Student: The target is a transcriptional regulator with an XRE-family HTH domain: MRPRNNAAMQRYREEYHRCCGDLVRQLRTEKGWSLADFSRETGISVPWLRKFEENRLTTNYSMRLQMQMVQALGFGVMEIHQFYKRVDEMTETSVGPPPWLINNKKERTSKMGGSDRGSS

The starting nanobody, numbered sequentially along its chain, is: QVQLQESGGGLVQSGGSLRLSCAASRNILLLDEVGWYRQAPGNQRELVASITFGGDTKYVDSVKGRFTISRDIAENTVYLQMNSLNPEDTAVYYCKGSLDLARFGFDYWGKGTQVTVSS

The two are predicted to dock like this:
């Protein structure tokens, strides 16, 4: 079965990464850190960090790298969910809820003719 | 750093309207809440209206029904529509944004814009 939200999923992912980069950059700058300082604290290269904050990375990156950055900013094990919750909230406010979590209303979906008709 | 810049103030006759704008230099969704505060000479700065990043609004009683706070997320701007103005609304109006996340707490203030309502 082919998901009909492929473009919506991509739009959500792109906005998620933009929001995440925006938040990381904001918190880094509020700490008074240069990118070189951030690189030293995380062990991640300055060019990579710059691309991440500017939303110029074109590939997925590991959760491990994200968590390293977020932990260096001061989010310990008990607090790190607050960072990701904020990114989710920013993303949802910007482009709507995640397409893969939307439970369509059965009546609305069928009236809109949303699923493949099979005769096609 | 988020920077906030107000515009739209000026002189208006009683009963008139103005729309204030607060433009954020960065993604406005970085802010938990954006609000308008006002300060008349000799008074303390007071909240007028606010909007949370989730869209919930609050108003001080003296402006309810007359003022409307709204935002344009794509333009990173918050607006205050002020209708039925009277001379007691005369003040410098300030935009304030706040970011409160885990142990981070930051407030950002604009420089203010003068609103003067003549009798």
């Amino acid at each position: 079965m082919r998901p009909r939200n492929n473009a919506a999923m991509q739009r959500y992912r792109e906005e998620y990464h933009r929001c995440c980069g925006d938040l990381v950059r904001q918190l880094r700058t509020e700490k008074g850190w240069s990118l070189a300082d951030f690189s030293r604290e995380t062990g991640i290269s300055v060019p990579w960090l710059r691309k991440f904050e500017e939303n110029r990375l074109t590939t997925n990156y590991s959760m491990r790298l994200q968590m390293q950055m977020v932990q260096a900013l001061g989010f310990g094990v008990m607090e790190i969910h607050q960072f990701y919750k904020r990114v989710d909230e920013m993303t949802e406010t910007s482009v709507g809820p995640p397409p893969w979590l939307i439970n369509n209303k059965k009546e609305r979906t069928s009236k809109m003719g949303g699923s493949d008709r099979g005769s096609s | 750093q988020v920077q906030l810049q107000e515009s739209g103030g000026g002189l208006v006759q009683s009963g008139g309207s103005l729309r204030l704008s607060c433009a954020a230099s960065r993604n406005i969704l970085l802010l938990d809440e954006v609000g308008w505060y006002r300060q008349a000479p000799g008074n303390q700065r007071e909240l007028v209206a606010s909007i949370t990043f989730g869209g919930d609004t609050k108003y001080v009683d003296s402006v309810k029904g007359r003022f409307t706070i709204s935002r344009d997320i794509a333009e990173n701007t918050v607006y205050l529509q002020m209708n039925s103005l009277n001379p007691e609304d005369t003040a410098v109006y300030y935009c304030k944004g706040s970011l409160d996340l885990a142990r981070f707490g930051f407030d950002y203030w604009g420089k203010g814009t003068q609103v003067t309502v003549s009798s």

Tutor: Every structure and outcome here is predicted, and none comes from measurement.

Student: What does L30→W do in the binder's CDR1?

Tutor: Predicted affinity falls sharply. Leucine nestles among target D22, L23, Q26 and M90, with a backbone hydrogen bond to R86. With tryptophan, the binder cannot be placed reliably, perhaps because the ring is too large.

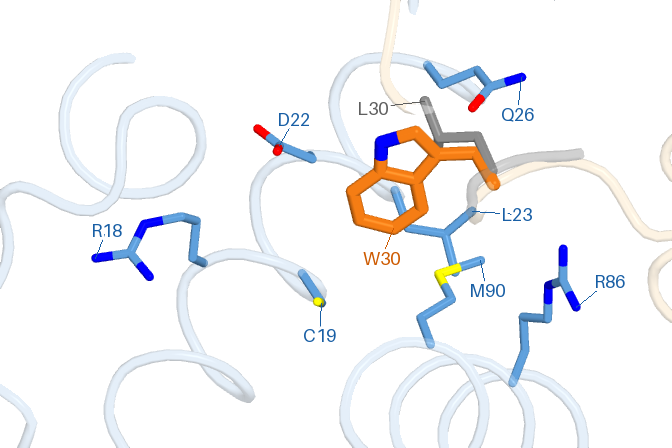
L30→W near D22, L23, Q26 and M90, with the old side chain gray, the new orange and target residues blue. Dashes in these pictures mark polar contacts in a single prediction; the discussion ignores those that don't recur across predictions.

Student: And L99→D + R103→Y, in CDR3?

Tutor: They are predicted to diminish binding greatly. L99 grazes target Q26, L27 and R86, while R103 forms a salt bridge with target E79. No dependable pose emerges afterward, so burying a charge and losing that bridge are only possible causes.

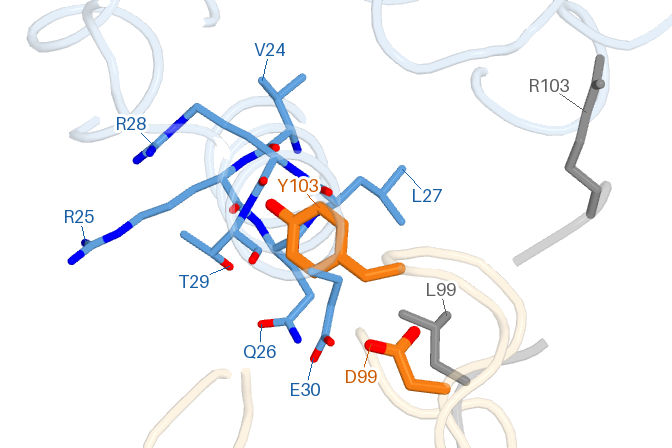
L99→D + R103→Y laid onto the earlier pose, near target Q26, L27 and E30.

Student: What about D100→S in the same loop?

Tutor: Predicted affinity rises, making this the working design. Both residues hydrogen-bond to target R86 through the backbone, so the contacts leave the gain unexplained.

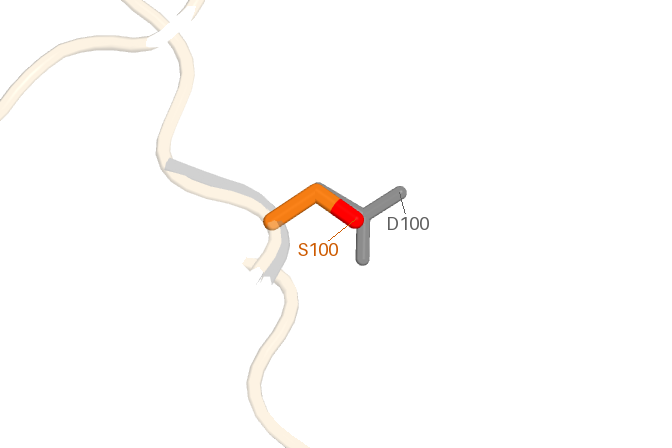
D100→S, with no target residue close enough to draw.

Student: How does F53→H + L101→E fare, spanning CDR2 and CDR3?

Tutor: Predicted affinity falls steeply. F53 rests against target R86, E89 and M90, and L101 against L23, F75, Q82 and R86. The edited binder has no trustworthy placement. Glutamate probably suits that partly oily site poorly, though either edit could be responsible.

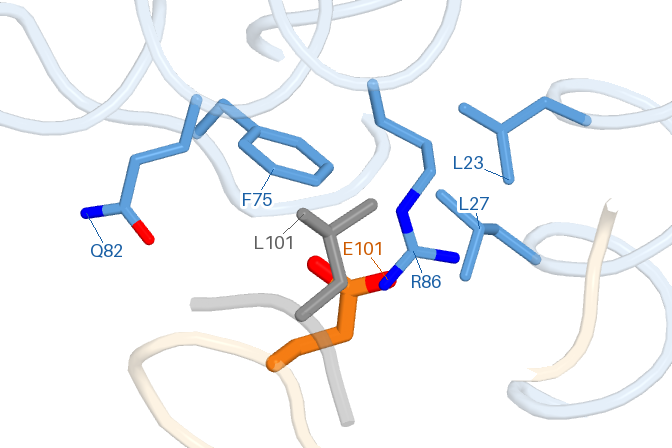
L101→E laid onto the earlier pose, near target L23, F75, Q82 and R86.

Student: And S100→G + F104→Y in CDR3?

Tutor: This pair is predicted to diminish binding. Tyrosine keeps the contacts with target L27, K31 and F75 and adds a hydrogen bond to L73's backbone. Glycine, however, loses the bond to target R86 and may loosen the loop.

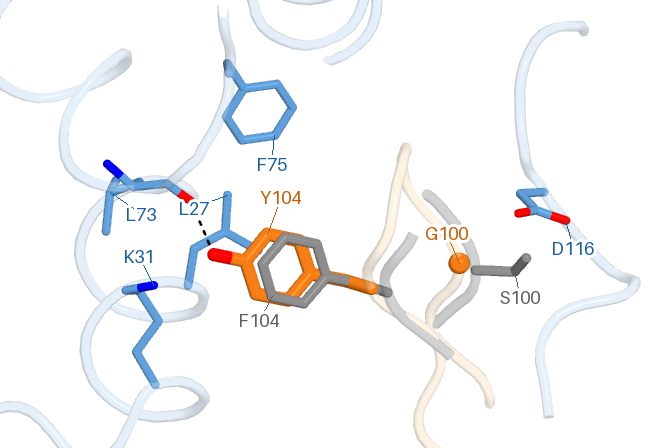
S100→G + F104→Y near target L27, K31, L73 and F75, with the old binder laid onto the new pose.

Student: What happens with F53→L + L99→F?

Tutor: It is predicted to boost binding, and both edits join the working design. L53 keeps only target E89, but F99 now lies against target L23, Q26 and L27, where leucine made scant contact. Better filling plausibly helps, though neither edit is tested alone.

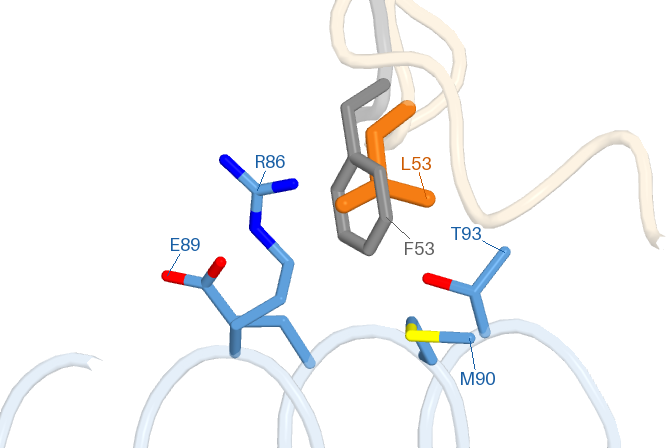
F53→L beside target R86, E89, M90 and T93.

Student: And L30→N + R103→E?

Tutor: There is a large fall in predicted affinity. Polar asparagine gives up leucine's contacts with the hydrophobic target residues L23 and M90. Glutamate loses arginine's salt bridge to target E79 and hydrogen bond to G74's backbone. Both losses may matter.

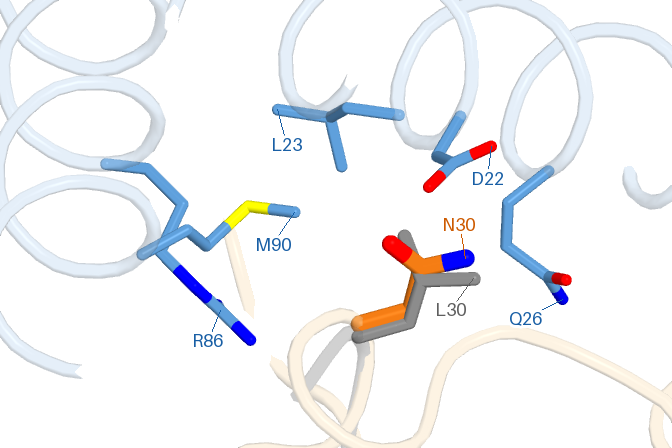
L30→N among target D22, L23, Q26, R86 and M90.

Student: What about L101→Y + F106→L in CDR3?

Tutor: Predicted affinity falls a long way. L106 still touches target E30, while Y101 trades target L23 for L27 and bonds to the backbones of Q82 and F83. Neighboring binder residues S100 and A102 lose their backbone hydrogen bonds, suggesting that the ring displaces the loop.

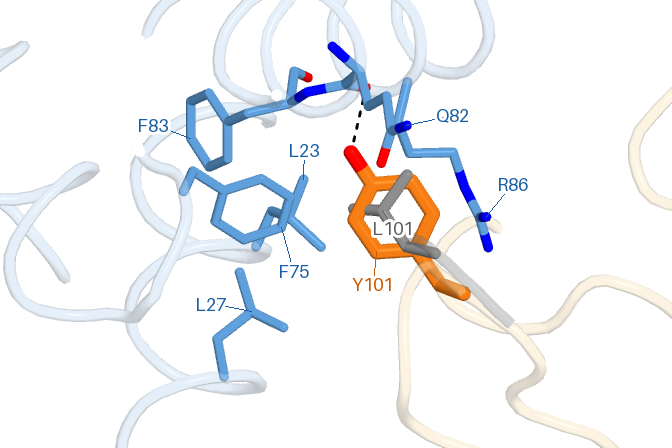
L101→Y among target L23, L27, F75, Q82, F83 and R86.

Student: How about D32→S + L53→P, in CDR1 and CDR2?

Tutor: Together they are predicted to diminish binding severely. Serine cannot keep aspartate's salt bridge with target R86, and proline leaves target E89, merely brushing T93. Lost charge pairing or a distorted CDR2 could explain it.

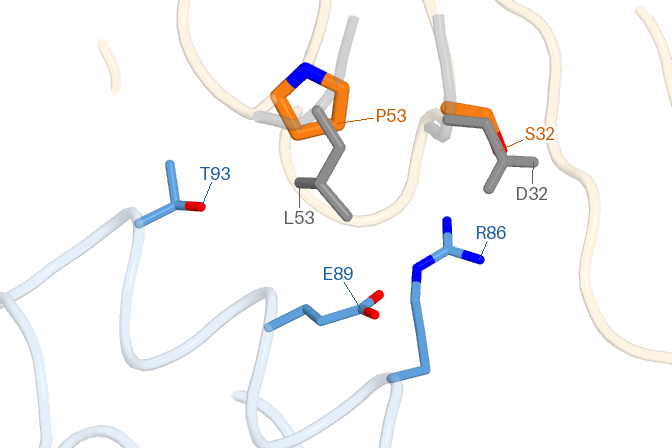
D32→S + L53→P near target R86, E89 and T93.

Student: And F106→P alone?

Tutor: Predicted affinity falls. Proline still meets target E30, but binder L101 and A102 lose contacts with target Q82. Its constrained backbone may reshape CDR3.

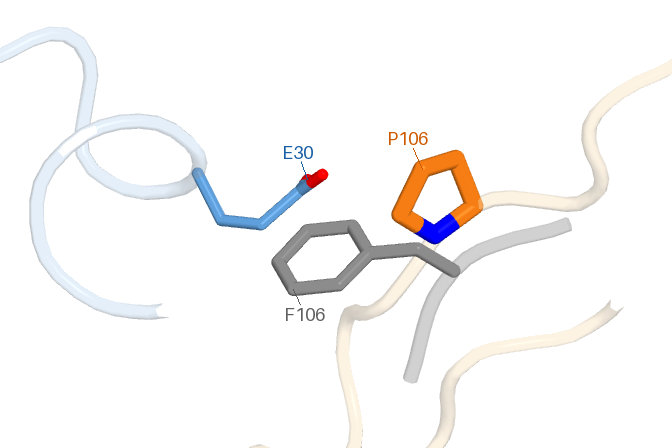
F106→P beside target E30.

Student: What does F104→V + Y108→R do in CDR3?

Tutor: Predicted affinity holds about level, so the working design stays. Valine keeps target L27 and gains E30 but loses K31 and F75. Arginine replaces tyrosine's hydrogen bonds to target Q26 and E30 with a salt bridge to E30. These changes may offset each other.

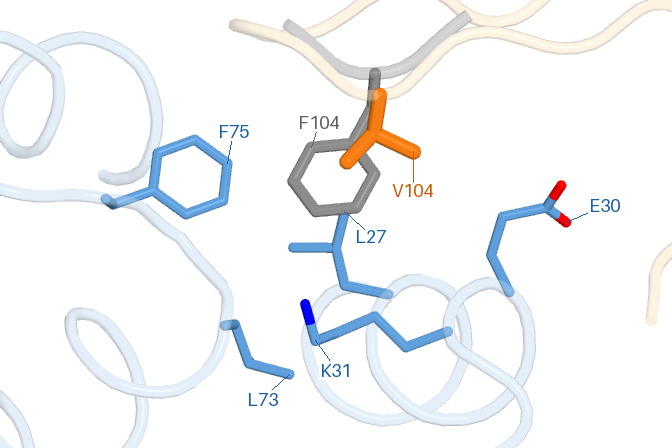
F104→V near target L27, E30, K31 and F75.

Student: And R26→N + L101→H, in CDR1 and CDR3?

Tutor: Predicted affinity falls heavily. Asparagine removes a positive charge beside target R25, but histidine loses target L23, the binder shifts, and its A102 no longer bonds to target Q82. Position 101 seems to prefer leucine, although each replacement comes with another edit.

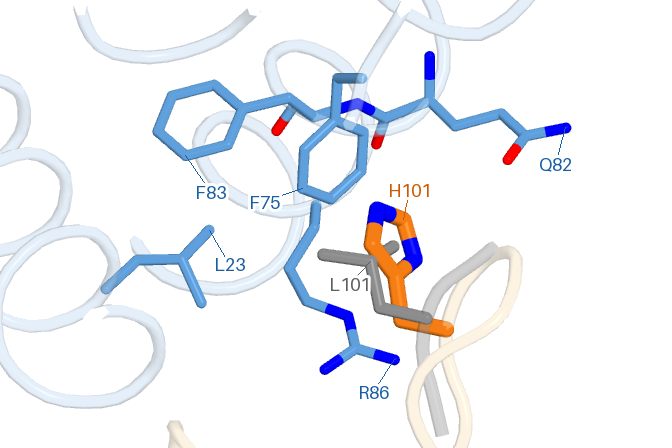
L101→H among target L23, F75, Q82 and R86.

Student: What about S100→T?

Tutor: Predicted binding is essentially unchanged, and serine stays. Threonine makes the same backbone hydrogen bond to target R86, and its extra methyl apparently adds little.

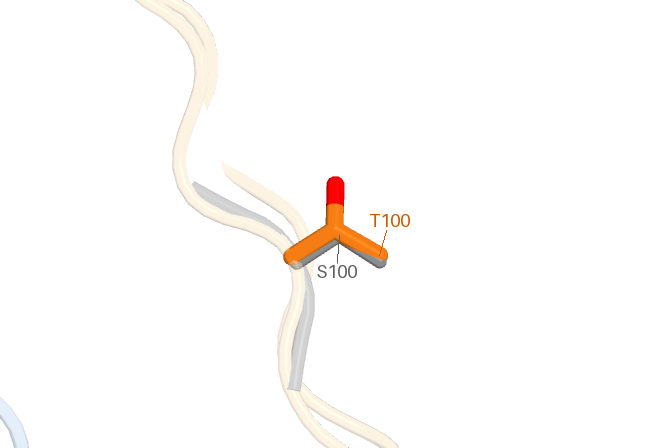
S100→T, with no target residue near enough to show.

Student: How does R26→K + F99→V fare?

Tutor: This design is predicted to diminish binding. Lysine leaves target R25 and only skims Q26, while valine loses phenylalanine's hold on target L23, Q26 and L27. Valine is probably too short, though its effect is not isolated.

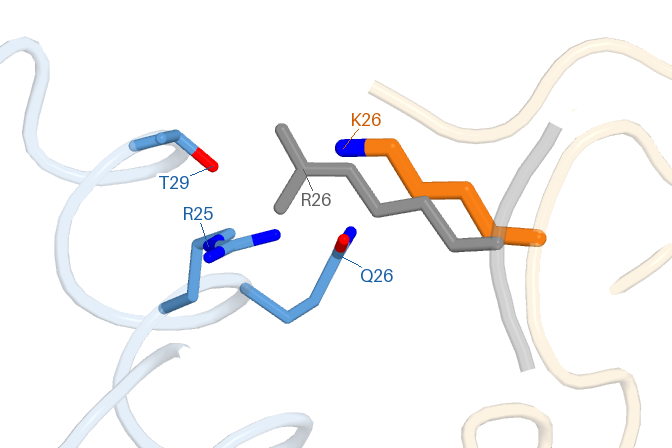
R26→K near target R25, Q26 and T29.

Student: And N27→H + A102→D, in CDR1 and CDR3?

Tutor: Predicted affinity falls. Histidine exchanges a hydrogen bond to target D22 for bonds to E15 and R18. Aspartate, like alanine, sits against target F75 and E79, but binder R103 loses its salt bridge to E79. Repulsion between the two acids may outweigh the new contacts.

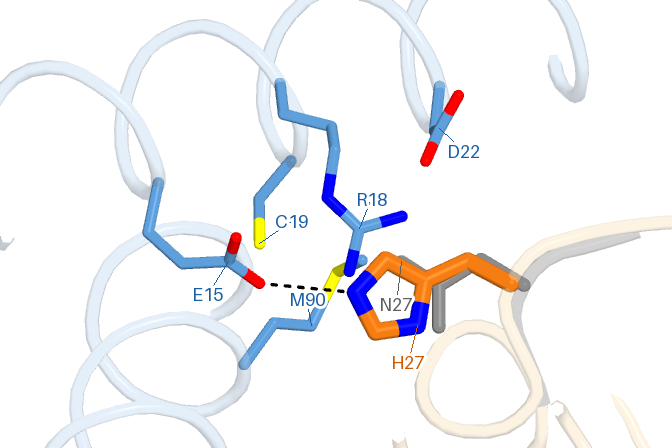
N27→H near target E15, R18, D22 and M90.

Student: What does D32→Y do by itself?

Tutor: It is predicted to diminish binding greatly. Tyrosine touches and hydrogen-bonds to target Q26, but the salt bridge with R86 disappears. Along with the serine design, this suggests that the negative charge matters here.

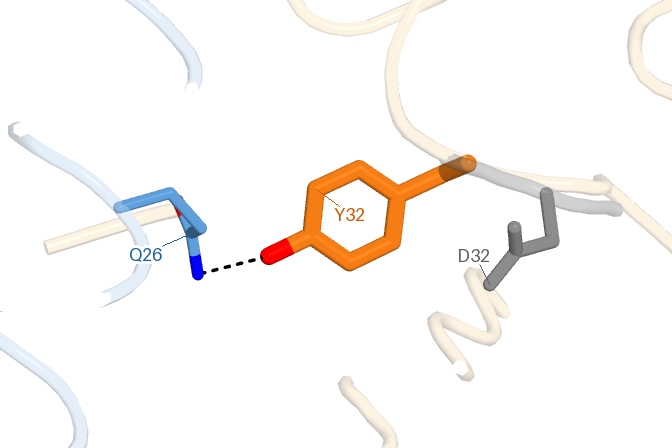
D32→Y beside target Q26, with the old binder laid onto the new pose.

Student: And A102→G + F106→T?

Tutor: Predicted affinity rises, and the working design takes both edits. Threonine hydrogen-bonds to target E30, plausibly suiting a carboxylate better than the ring that lay against it. Glycine sheds contacts with target F75 and E79 but keeps the backbone bond to Q82. The loop may settle differently: binder F99 reaches target E30 and L101 reaches L27, although R103 loses its bonds to target G74 and E79. Neither edit can take sole credit.

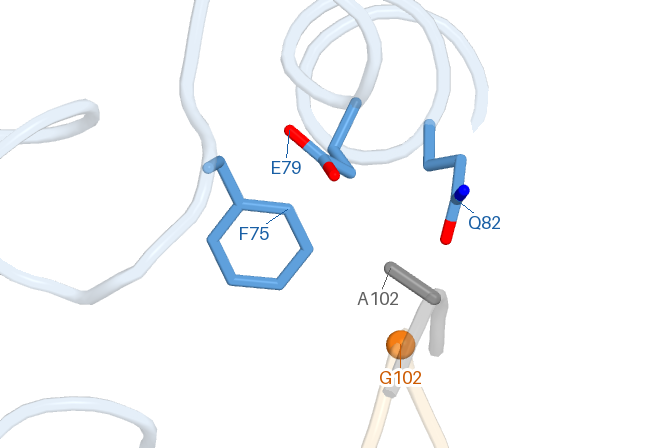
A102→G near target F75, E79 and Q82.

Student: Which design is best overall?

Tutor: The one carrying F53→L + L99→F + D100→S + A102→G + F106→T. Its interface is modelled with confidence, and its predicted affinity is far above the start's. Its sequence is: QVQLQESGGGLVQSGGSLRLSCAASRNILLLDEVGWYRQAPGNQRELVASITLGGDTKYVDSVKGRFTISRDIAENTVYLQMNSLNPEDTAVYYCKGSFSLGRFGTDYWGKGTQVTVSS

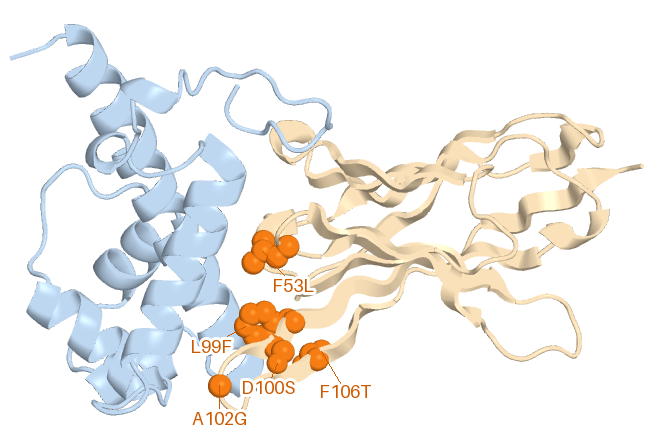
The final complex, with the target pale blue, the binder pale orange and side chains that differ from the start as orange spheres.

Student: So what does this target want from a binder?

Tutor: The predictions favor hydrophobic side chains of well-matched size over target L23, L27, F75 and M90: leucine at binder positions 30 and 101, and phenylalanine at 99. F104 extends that cover, though it appears more replaceable, and L29, never edited, lies against target M90, T93 and S94.

Around this core they favor an acid at binder position 32 for target R86, small residues at 100 and 102 that preserve backbone bonds to target R86 and Q82, and hydrogen-bond donors at 106 and 108 for target E30. The salt bridge to target E79 appears dispensable.

They argue against tryptophan at binder position 30, removing the acid at 32, and proline at 106. Less directly, since the evidence comes from paired edits, they also disfavor polar residues at 30 or 101, a short or charged one at 99, glycine at 100, and an acid at 102.